Side-chain substitutions in a minibinder against a GST N-terminal domain-containing protein

The starting design is an 82-residue minibinder whose three helices and short tail sit against a GST N-terminal domain-containing protein from Paracoccaceae. All structures and outcomes here are computed predictions, untested by experiment.

Target sequence: MLELIVYAPAFGLISGSPFAVKAMCMVANSGQEFRFNIQSDPRKQPKQKMPVLHHGTKIIPDSDQIRDYLESTFNLDFDANLAPQQRATSRAIIRMIEEHLYFAIYANRWQGDKHWAITREQFMGGAPKIIQVLVGNKIRKGAVQQLIGQGMGRHSPKEQLDRAQKDITAIADLLGSQKFLFGNAPTAADYSVAPMLEAAHSFPIANGMTDLVEAHPNLLAYIKRAHEEFYPDA

Starting design: GREELLKAVQQLKDDFLKFAKMVSKNDLEQYKKDAKVLNKFFDKALKFVKDNDDLTIKEIISKIMAGVSKVIDEPFVHLFPM

Folding the sequences together gives this model.
């Protein structure tokens, strides 16, 4: 029995973190019995983040380590039908998505006052309003400092959207008319890319980031196809 | 006035305790740890309001809000995905 600890749904997504959704997809497609354990407080987790996989007494944090564990433990290869050059391209795509596009989405959710108010409601809407303001503002300050330290937070909103546009356009072109990034069946890159594109597209109001995904009909169809083909059932 | 400030601080305490319970809904031991920190801080804050006749209301609020910022760091600052 696999147990995956994940953040709660937010933004209309099955988890507020695209890394949690990636891990949910990998676990659901591992051929193993599983359950999802929704948590609010990451403090007890090994890296103070989610997703975290539990398998018996083993605790595996981080979506990349979770992939490695699933593949080695259950003799799986999410890239089984890919040639070495395709596997190399897959790694490059995953890094672009997780290490660059992700931070533009992060900035879109946390840096602007209008978008922050919506993000705060998504995560704290059940709390007393004064708590949302006091605790939320403190958490937001930390998030903005992380963005500045990472680098994306130093760019203007227009520059951030330009960077995101280039990444999203590259994905749209790599997908083309294919069902998935490397053909007719999903591979590891799809487990990273589909949740990230959905995170970019799914926000309670339309904005510059959601427009970037909306501009590509093949990406919209791809997100729907990902839900039909490899997202976990409710 | 001072009586209104005491009521506001008590309400803020109650709101923080409610939030700590929501965060640790299925973890009683974590809730007890967080509640102990919050009770300790707010009991001191209530006493501070009562004991400092020589400070303005504005000065008292400033000190309490600085302390609230610090008490948030321990139980809550790491919540939510980035």
């Amino acid at each position: 029995m696999l147990e995956l600890i994940v953040y709660a749904p937010a933004f209309g997504l099955i988890s507020g973190s695209p890394f949690a959704v990636k891990a949910m997809c990998m676990v659901a497609n591992s051929g193993q019995e599983f359950r999802f354990n929704i948590q609010s407080d990451p403090r007890k987790q090994p890296k103070q983040k989610m997703p975290v996989l539990h398998h018996g007494t083993k605790i595996i944090p981080d979506s990349d380590q979770i992939r490695d564990y699933l593949e080695s433990t259950f003799n799986l290869d999410f890239d089984a039908n890919l040639a070495p050059q395709q596997r190399a391209t897959s790694r490059a795509i995953i890094r672009m998505i997780e290490e660059h596009l992700y931070f533009a989405i992060y900035a879109n959710r946390w840096q602007g006052d209008k978008h922050w108010a919506i993000t705060r409601e998504q995560f704290m809407g059940g709390a007393p309003k004064i708590i949302q303001v006091l605790v939320g503002n403190k958490i937001r300050k930390g998030a903005v400092q992380q963005l500045i330290g990472q680098g994306m937070g130093r760019h203007s909103p227009k520059e951030q959207l330009d960077r995101a546009q280039k990444d999203i356009t590259a994905i749209a072109d790599l997908l083309g008319s294919q069902k998935f990034l490397f053909g007719n069946a999903p591979t590891a890159a799809d487990y990273s890319v589909a949740p990230m594109l959905e995170a970019a597209h799914s926000f309670p109001i339309a904005n510059g980031m959601t427009d970037l995904v909306e501009a590509h009909p093949n990406l919209l169809a791809y997100i729907k196809r990902a839900h039909e083909e490899f997202y976990p059932d409710a | 006035g001072r009586e209104e400030l005491l009521k506001a601080v008590q309400q803020l305490k109650d709101d923080f305790l409610k939030f700590a319970k929501m965060v640790s809904k299925n973890d009683l031991e974590q809730y007890k740890k967080d509640a102990k920190v919050l009770n300790k801080f707010f009991d001191k804050a209530l006493k501070f309001v009562k004991d400092n006749d020589d400070l303005t209301i504005k000065e008292i609020i400033s000190k309490i809000m600085a302390g609230v910022s610090k008490v948030i760091d321990e139980p809550f600052v790491h919540l939510f995905p980035m």

Leu12, Phe16 and Phe19 of the binder's first helix, with Ile72 of the third, cover a hydrophobic patch formed by target Met124, Ala127, Ile130, Ile131, Leu134 and Val135. Binder Asp27, Asp34 and Asp73 form salt bridges with target Lys44, Arg43 and Lys138, respectively. The tail, Leu79 to Met82, reaches toward target Tyr7, Tyr102 and Phe123. Below, residues belong to the binder unless identified as the target's.

Trial 1. Leu79, at the start of the tail, rests against target Asp41. What does L79F do?

Result: Predicted affinity decreases. Phe79 keeps that contact and reaches target Arg43, but Val23, Phe76 and Met82 lose touch with target Asp41, Val135 and Ala143, respectively. The larger ring may unsettle the packing around it.

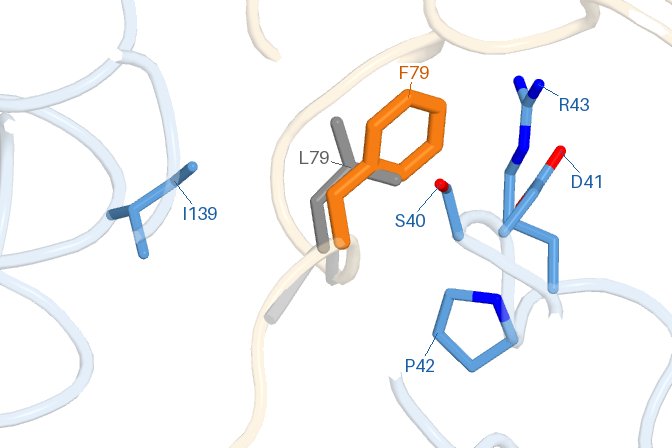
L79F near target Asp41 and Arg43, with the old side chain gray, the new one orange and target residues blue. The close-ups each come from a single predicted structure, whose polar contacts are dashed; the text follows the consensus of the predictions, so the two can differ.

Trial 2. In the first helix, Phe19 lies on target Met124, Ala127, Ile131 and Val135, while Ser24 grazes target Arg43. How do F19L and S24D fare together?

Result: The pair scores far below the starting design. Leu19 retains only target Met124 and Ile131. Asp24 forms a salt bridge with target Arg43 but brings its negative charge close to target Asp41. Thinner packing, repulsion or both could be responsible.

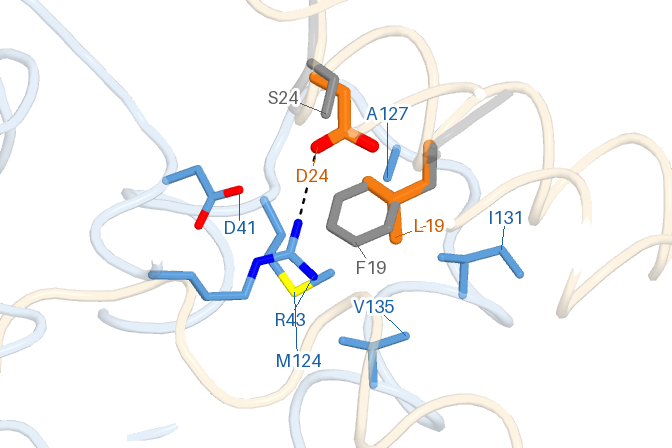
F19L and S24D with target Asp41, Arg43, Met124 and Ile131.

Trial 3. Met22, in the first helix, lies against the target loop at Gly126 and Ala127. What follows from M22Y?

Result: Predicted affinity is about the same. Tyr22 leaves the loop and only brushes target Ser40, while His78 gains contact with target Arg43. The methionine's contacts seem dispensable, or their loss is offset.

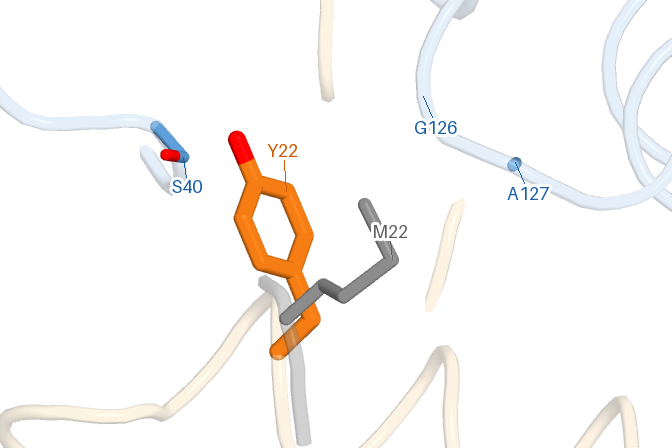
M22Y with target Ser40, Gly126 and Ala127.

Trial 4. Asp27, in the loop after the first helix, pairs with target Lys44. What happens when D27Q removes its charge?

Result: The variant scores level with the starting design. Gln27 gives up the salt bridge and forms a hydrogen bond to the backbone of target Asp41, plausibly an even exchange.

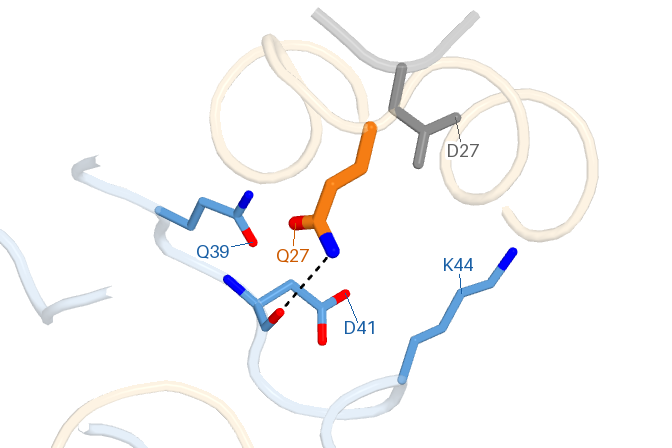
D27Q with target Gln39, Asp41 and Lys44.

Trial 5. Glu74, in the third helix, has only glancing contact with target Arg43. Does shortening it with E74D matter?

Result: The prediction hardly moves. Asp74 keeps the same charge and the same marginal contact, so the target probably encounters little difference.

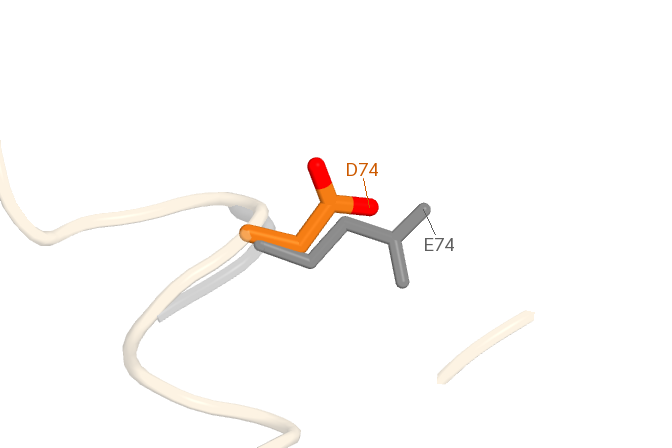
E74D, with no target residue close enough to be drawn.

Trial 6. Phe16, in the first helix, sits against target Ile131, Leu134 and Val135. What is the effect of F16A?

Result: The substitution is predicted to impair binding. Ala16 scarcely reaches target Ile131, Ile72 shifts toward that residue from target Leu134 and Val135, and Ser69 loses its hydrogen bond to target Lys138. A methyl group apparently cannot fill the space the ring occupied.

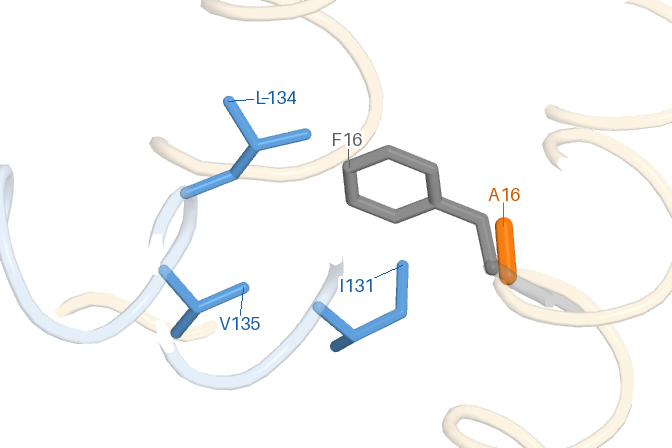
F16A with target Ile131, Leu134 and Val135.

Trial 7. Leu12, in the first helix, contacts target Ile130 and Leu134, and Val77, in the third, just reaches target Ile139. What do L12F and V77F do together?

Result: Predicted affinity decreases sharply. Phe12 keeps the leucine's partners and Phe77 meets target Gly142, but Asp15, Phe16 and Phe76 part from target Ile130, Leu134 and Val135, respectively. Added bulk at either site may wedge the helices away from the patch.

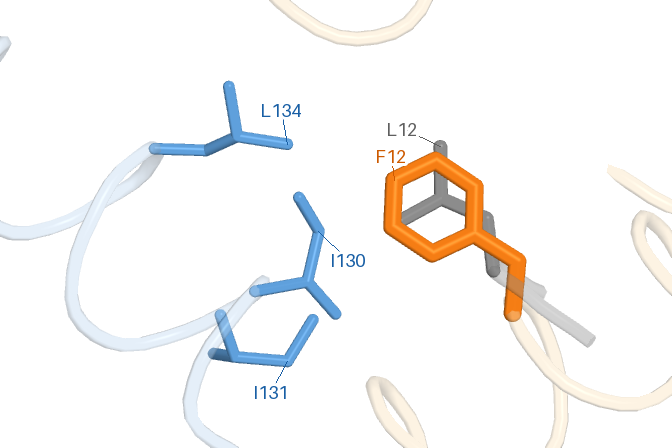
L12F with target Ile130, Ile131 and Leu134.

Trial 8. Pro75, in the third helix, makes a backbone hydrogen bond to target Arg43. Pro81, in the tail, nestles against target Tyr7, Gly16, Ser17 and Phe123. How does the design respond to P75L and P81Q?

Result: It comes out far ahead in the prediction and becomes the current lead, carrying both substitutions forward. Leu75 keeps the backbone bond. Gln81 hydrogen-bonds to target Gln146 and, through its backbone, to target Tyr7. Met82 leaves target Tyr106 and Trp110 for Pro81's former site, while Asn26 gains a hydrogen bond to the backbone of target Ile38.

Proline restricts the backbone and lacks the amide hydrogen that helices use, so replacing either one may let this end of the binder settle better. This trial cannot divide the credit.

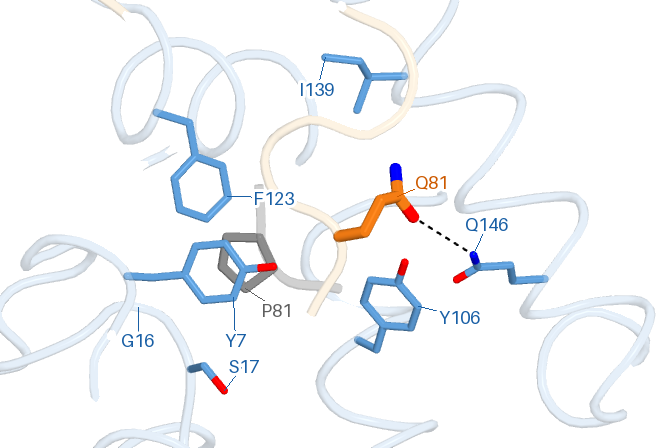
P81Q with target Tyr7, Gly16, Ser17, Phe123 and Gln146.

Trial 9. Met82 now lies against target Tyr7, Gly16, Ser17 and Phe123, with a backbone hydrogen bond to target Tyr102. What does M82N change?

Result: The variant scores about the same as the current lead. Asn82 simply rests against target Tyr102. The contacts do not explain why losing so much packing costs so little.

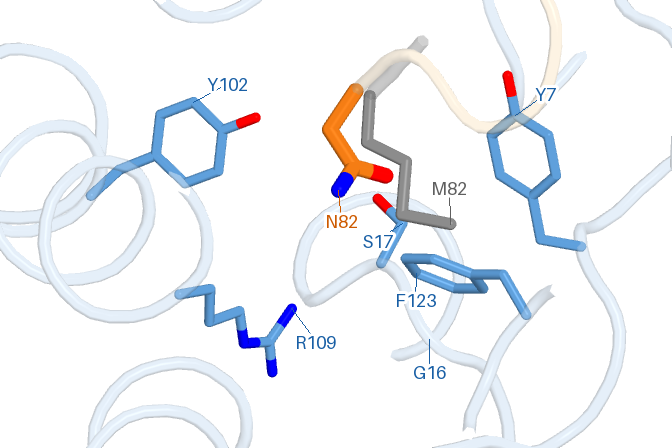
M82N with target Tyr7, Ser17, Tyr102 and Phe123.

Trial 10. His78, ending the third helix, leans on target Arg43, and Gln81 bonds to target Tyr7 and Gln146. What comes of H78I with Q81D?

Result: Together they are predicted to destabilize the complex. Ile78 still meets target Arg43. Asp81 keeps the bond to target Gln146 and gains a salt bridge with target Lys49, but the bond to target Tyr7 disappears, as does Asn26's to target Ile38. The new charge pair may not repay those losses, though neither substitution is isolated.

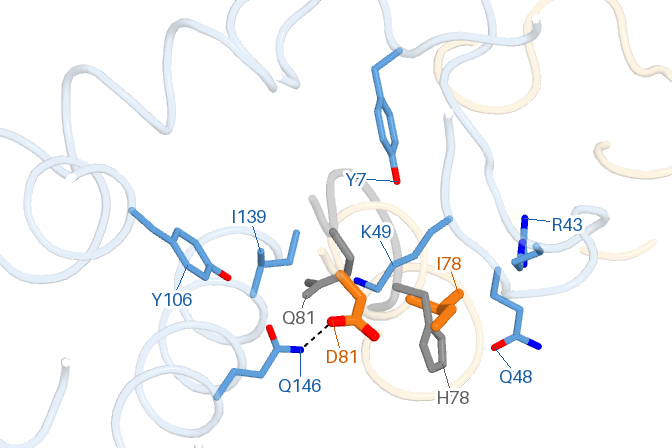
H78I and Q81D with target Tyr7, Arg43, Lys49 and Gln146.

Trial 11. Val23, in the first helix, skims target Ser40 and Asp41. Does the extra carbon of V23I make a difference?

Result: Predicted affinity is essentially unchanged. Ile23 touches the same residues just as lightly, and this polar edge probably offers little to a larger hydrophobic group.

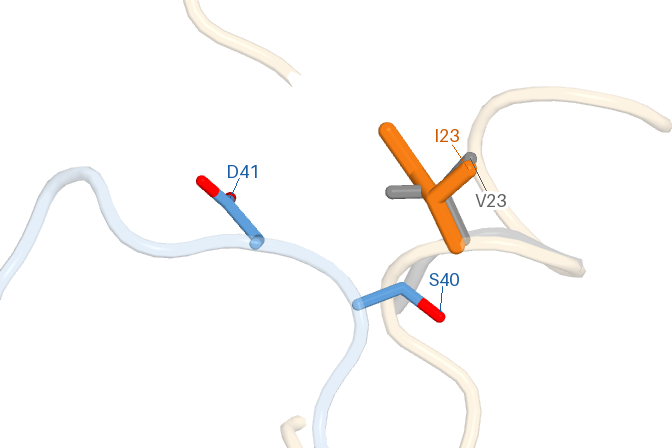
V23I with target Ser40 and Asp41.

Trial 12. His78 lies against target Arg43. How does H78Y compare with the current lead?

Result: The two are about even in the prediction. Tyr78 lies against the same arginine, suggesting that this contact has no special need for histidine.

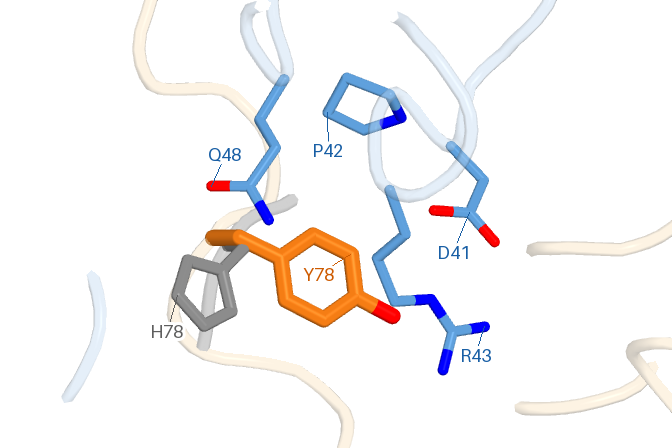
H78Y with target Asp41, Pro42, Arg43 and Gln48.

Trial 13. Phe19 covers target Met124, Ala127, Ile131 and Val135, and Ser69, in the third helix, hydrogen-bonds to target Lys138. What happens with F19I and S69Q?

Result: The pair comes out behind in the prediction. Ile19 loses target Met124 and Val135, and Gln69 touches target Lys138 without the hydrogen bond. Isoleucine, branched close to the backbone, may cover the patch poorly, but the missing bond could matter as much.

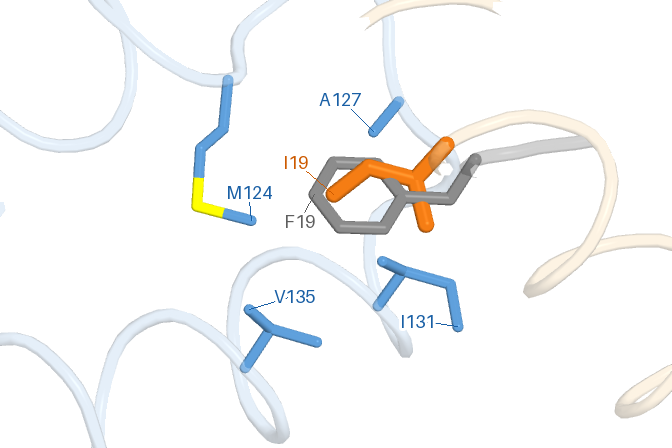
F19I with target Met124, Ala127, Ile131 and Val135.

Trial 14. Phe16 contacts target Ile131, Leu134 and Val135, while Gln81 bonds to target Tyr7 and Gln146. What is the effect of shortening both, with F16V and Q81N?

Result: The variant scores below the current lead. Val16 reaches only target Ile131. Asn81 preserves the glutamine's bonds, adds another to the backbone of target Gln48 and touches target Lys49. Given the outcome of F16A, loss of the ring is the likelier cause.

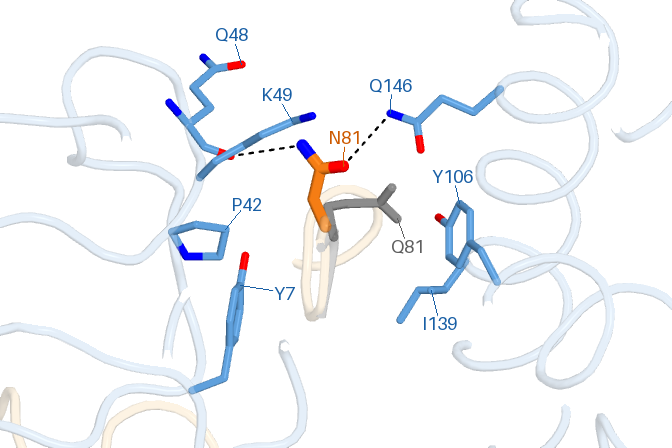
Q81N with target Tyr7, Gln48, Lys49 and Gln146.

Trial 15. Asp51, in the second helix, has no lasting contact with the target, and Gln81 bonds to target Tyr7 and Gln146. What happens when D51E accompanies Q81P, which restores the original proline?

Result: Predicted affinity stays about level, and the current lead keeps Gln81. Pro81 returns to target Tyr7, Gly16, Ser17 and Phe123, partly displacing Met82. Unless Glu51 compensates indirectly, the glutamine's bonds are not essential, which points to P75L as the likelier source of the gain in trial 8.

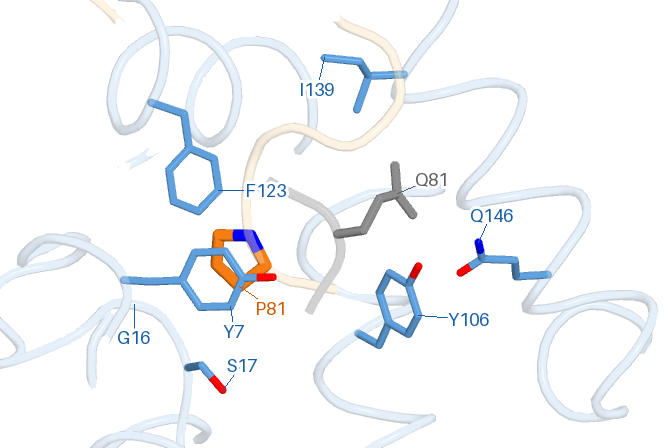
Q81P with target Tyr7, Gly16, Ser17, Phe123 and Gln146.

Trial 16. Phe19 still spans target Met124, Ala127, Ile131 and Val135. What does F19L do alone?

Result: It scores on a par with the current lead. Leu19 loses target Ala127 but holds the rest, including target Met124 and Val135, which isoleucine missed. This casts suspicion on S24D in trial 2, although the surrounding design differed and Leu19 lost target Val135 there.

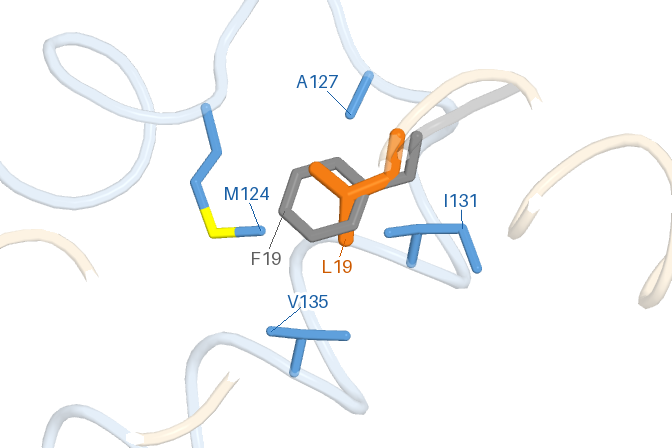
F19L with target Met124, Ala127, Ile131 and Val135.

Trial 17. In the current lead, Ser24, near the end of the first helix, makes no consistent contact with the target. What follows from S24Q?

Result: Predicted affinity increases, and the variant becomes the current lead. Gln24 lies against target Asp41 and hydrogen-bonds to it, although Leu75 loses its backbone bond to target Arg43. A longer, neutral amide can donate a hydrogen bond to a carboxylate, which probably explains why it suits a site where aspartate meets a like charge.

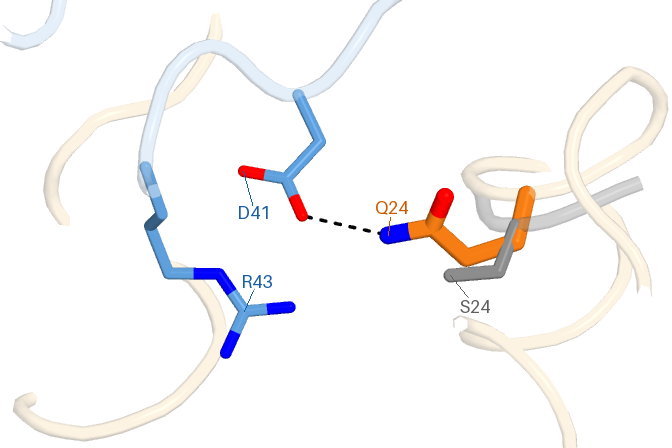
S24Q with target Asp41 and Arg43.

The best design overall carries S24Q, P75L and P81Q. It scores far above the starting design, and its interface is predicted with confidence.

Final design: GREELLKAVQQLKDDFLKFAKMVQKNDLEQYKKDAKVLNKFFDKALKFVKDNDDLTIKEIISKIMAGVSKVIDELFVHLFQM

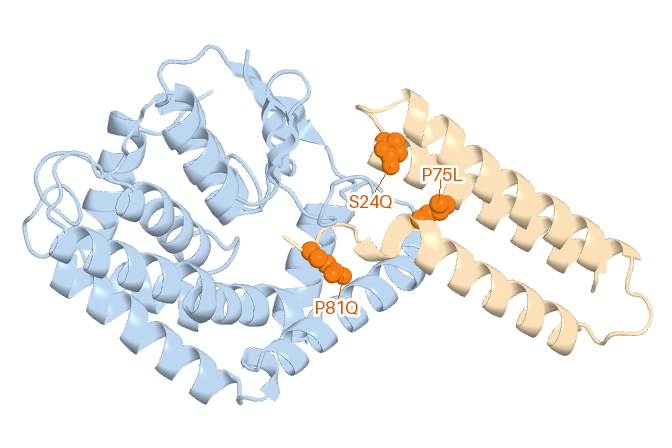
The final complex, with the target pale blue, the binder pale orange and side chains that differ from the start as orange spheres.

The predictions favor a binder that covers the target's patch from Met124 to Val135 with well-fitted hydrophobic side chains: phenylalanine at position 16, and phenylalanine or leucine at 19, supported by Leu12, Ile72 and Phe80. Beside target Asp41, they favor a neutral hydrogen-bond donor such as Gln24. The best design also keeps Asp34 paired with target Arg43, and Ser69 and Asp73 with target Lys138. Leucine appears preferable to proline at 75, though that substitution is never tested alone, and with it either glutamine or proline serves at 81. Positions 22, 23, 27, 74, 78 and 82 tolerate the single substitutions tried.

The predictions argue against a small residue at 16 and phenylalanine at 79. With less certainty, since the evidence comes from paired substitutions, they also disfavor aspartate at 24, added aromatic bulk at 12 and 77, Ile19 with Gln69, and Ile78 with Asp81. Several of those variants gain a contact, even a salt bridge, and still score lower, so a new interaction should be weighed against what it displaces.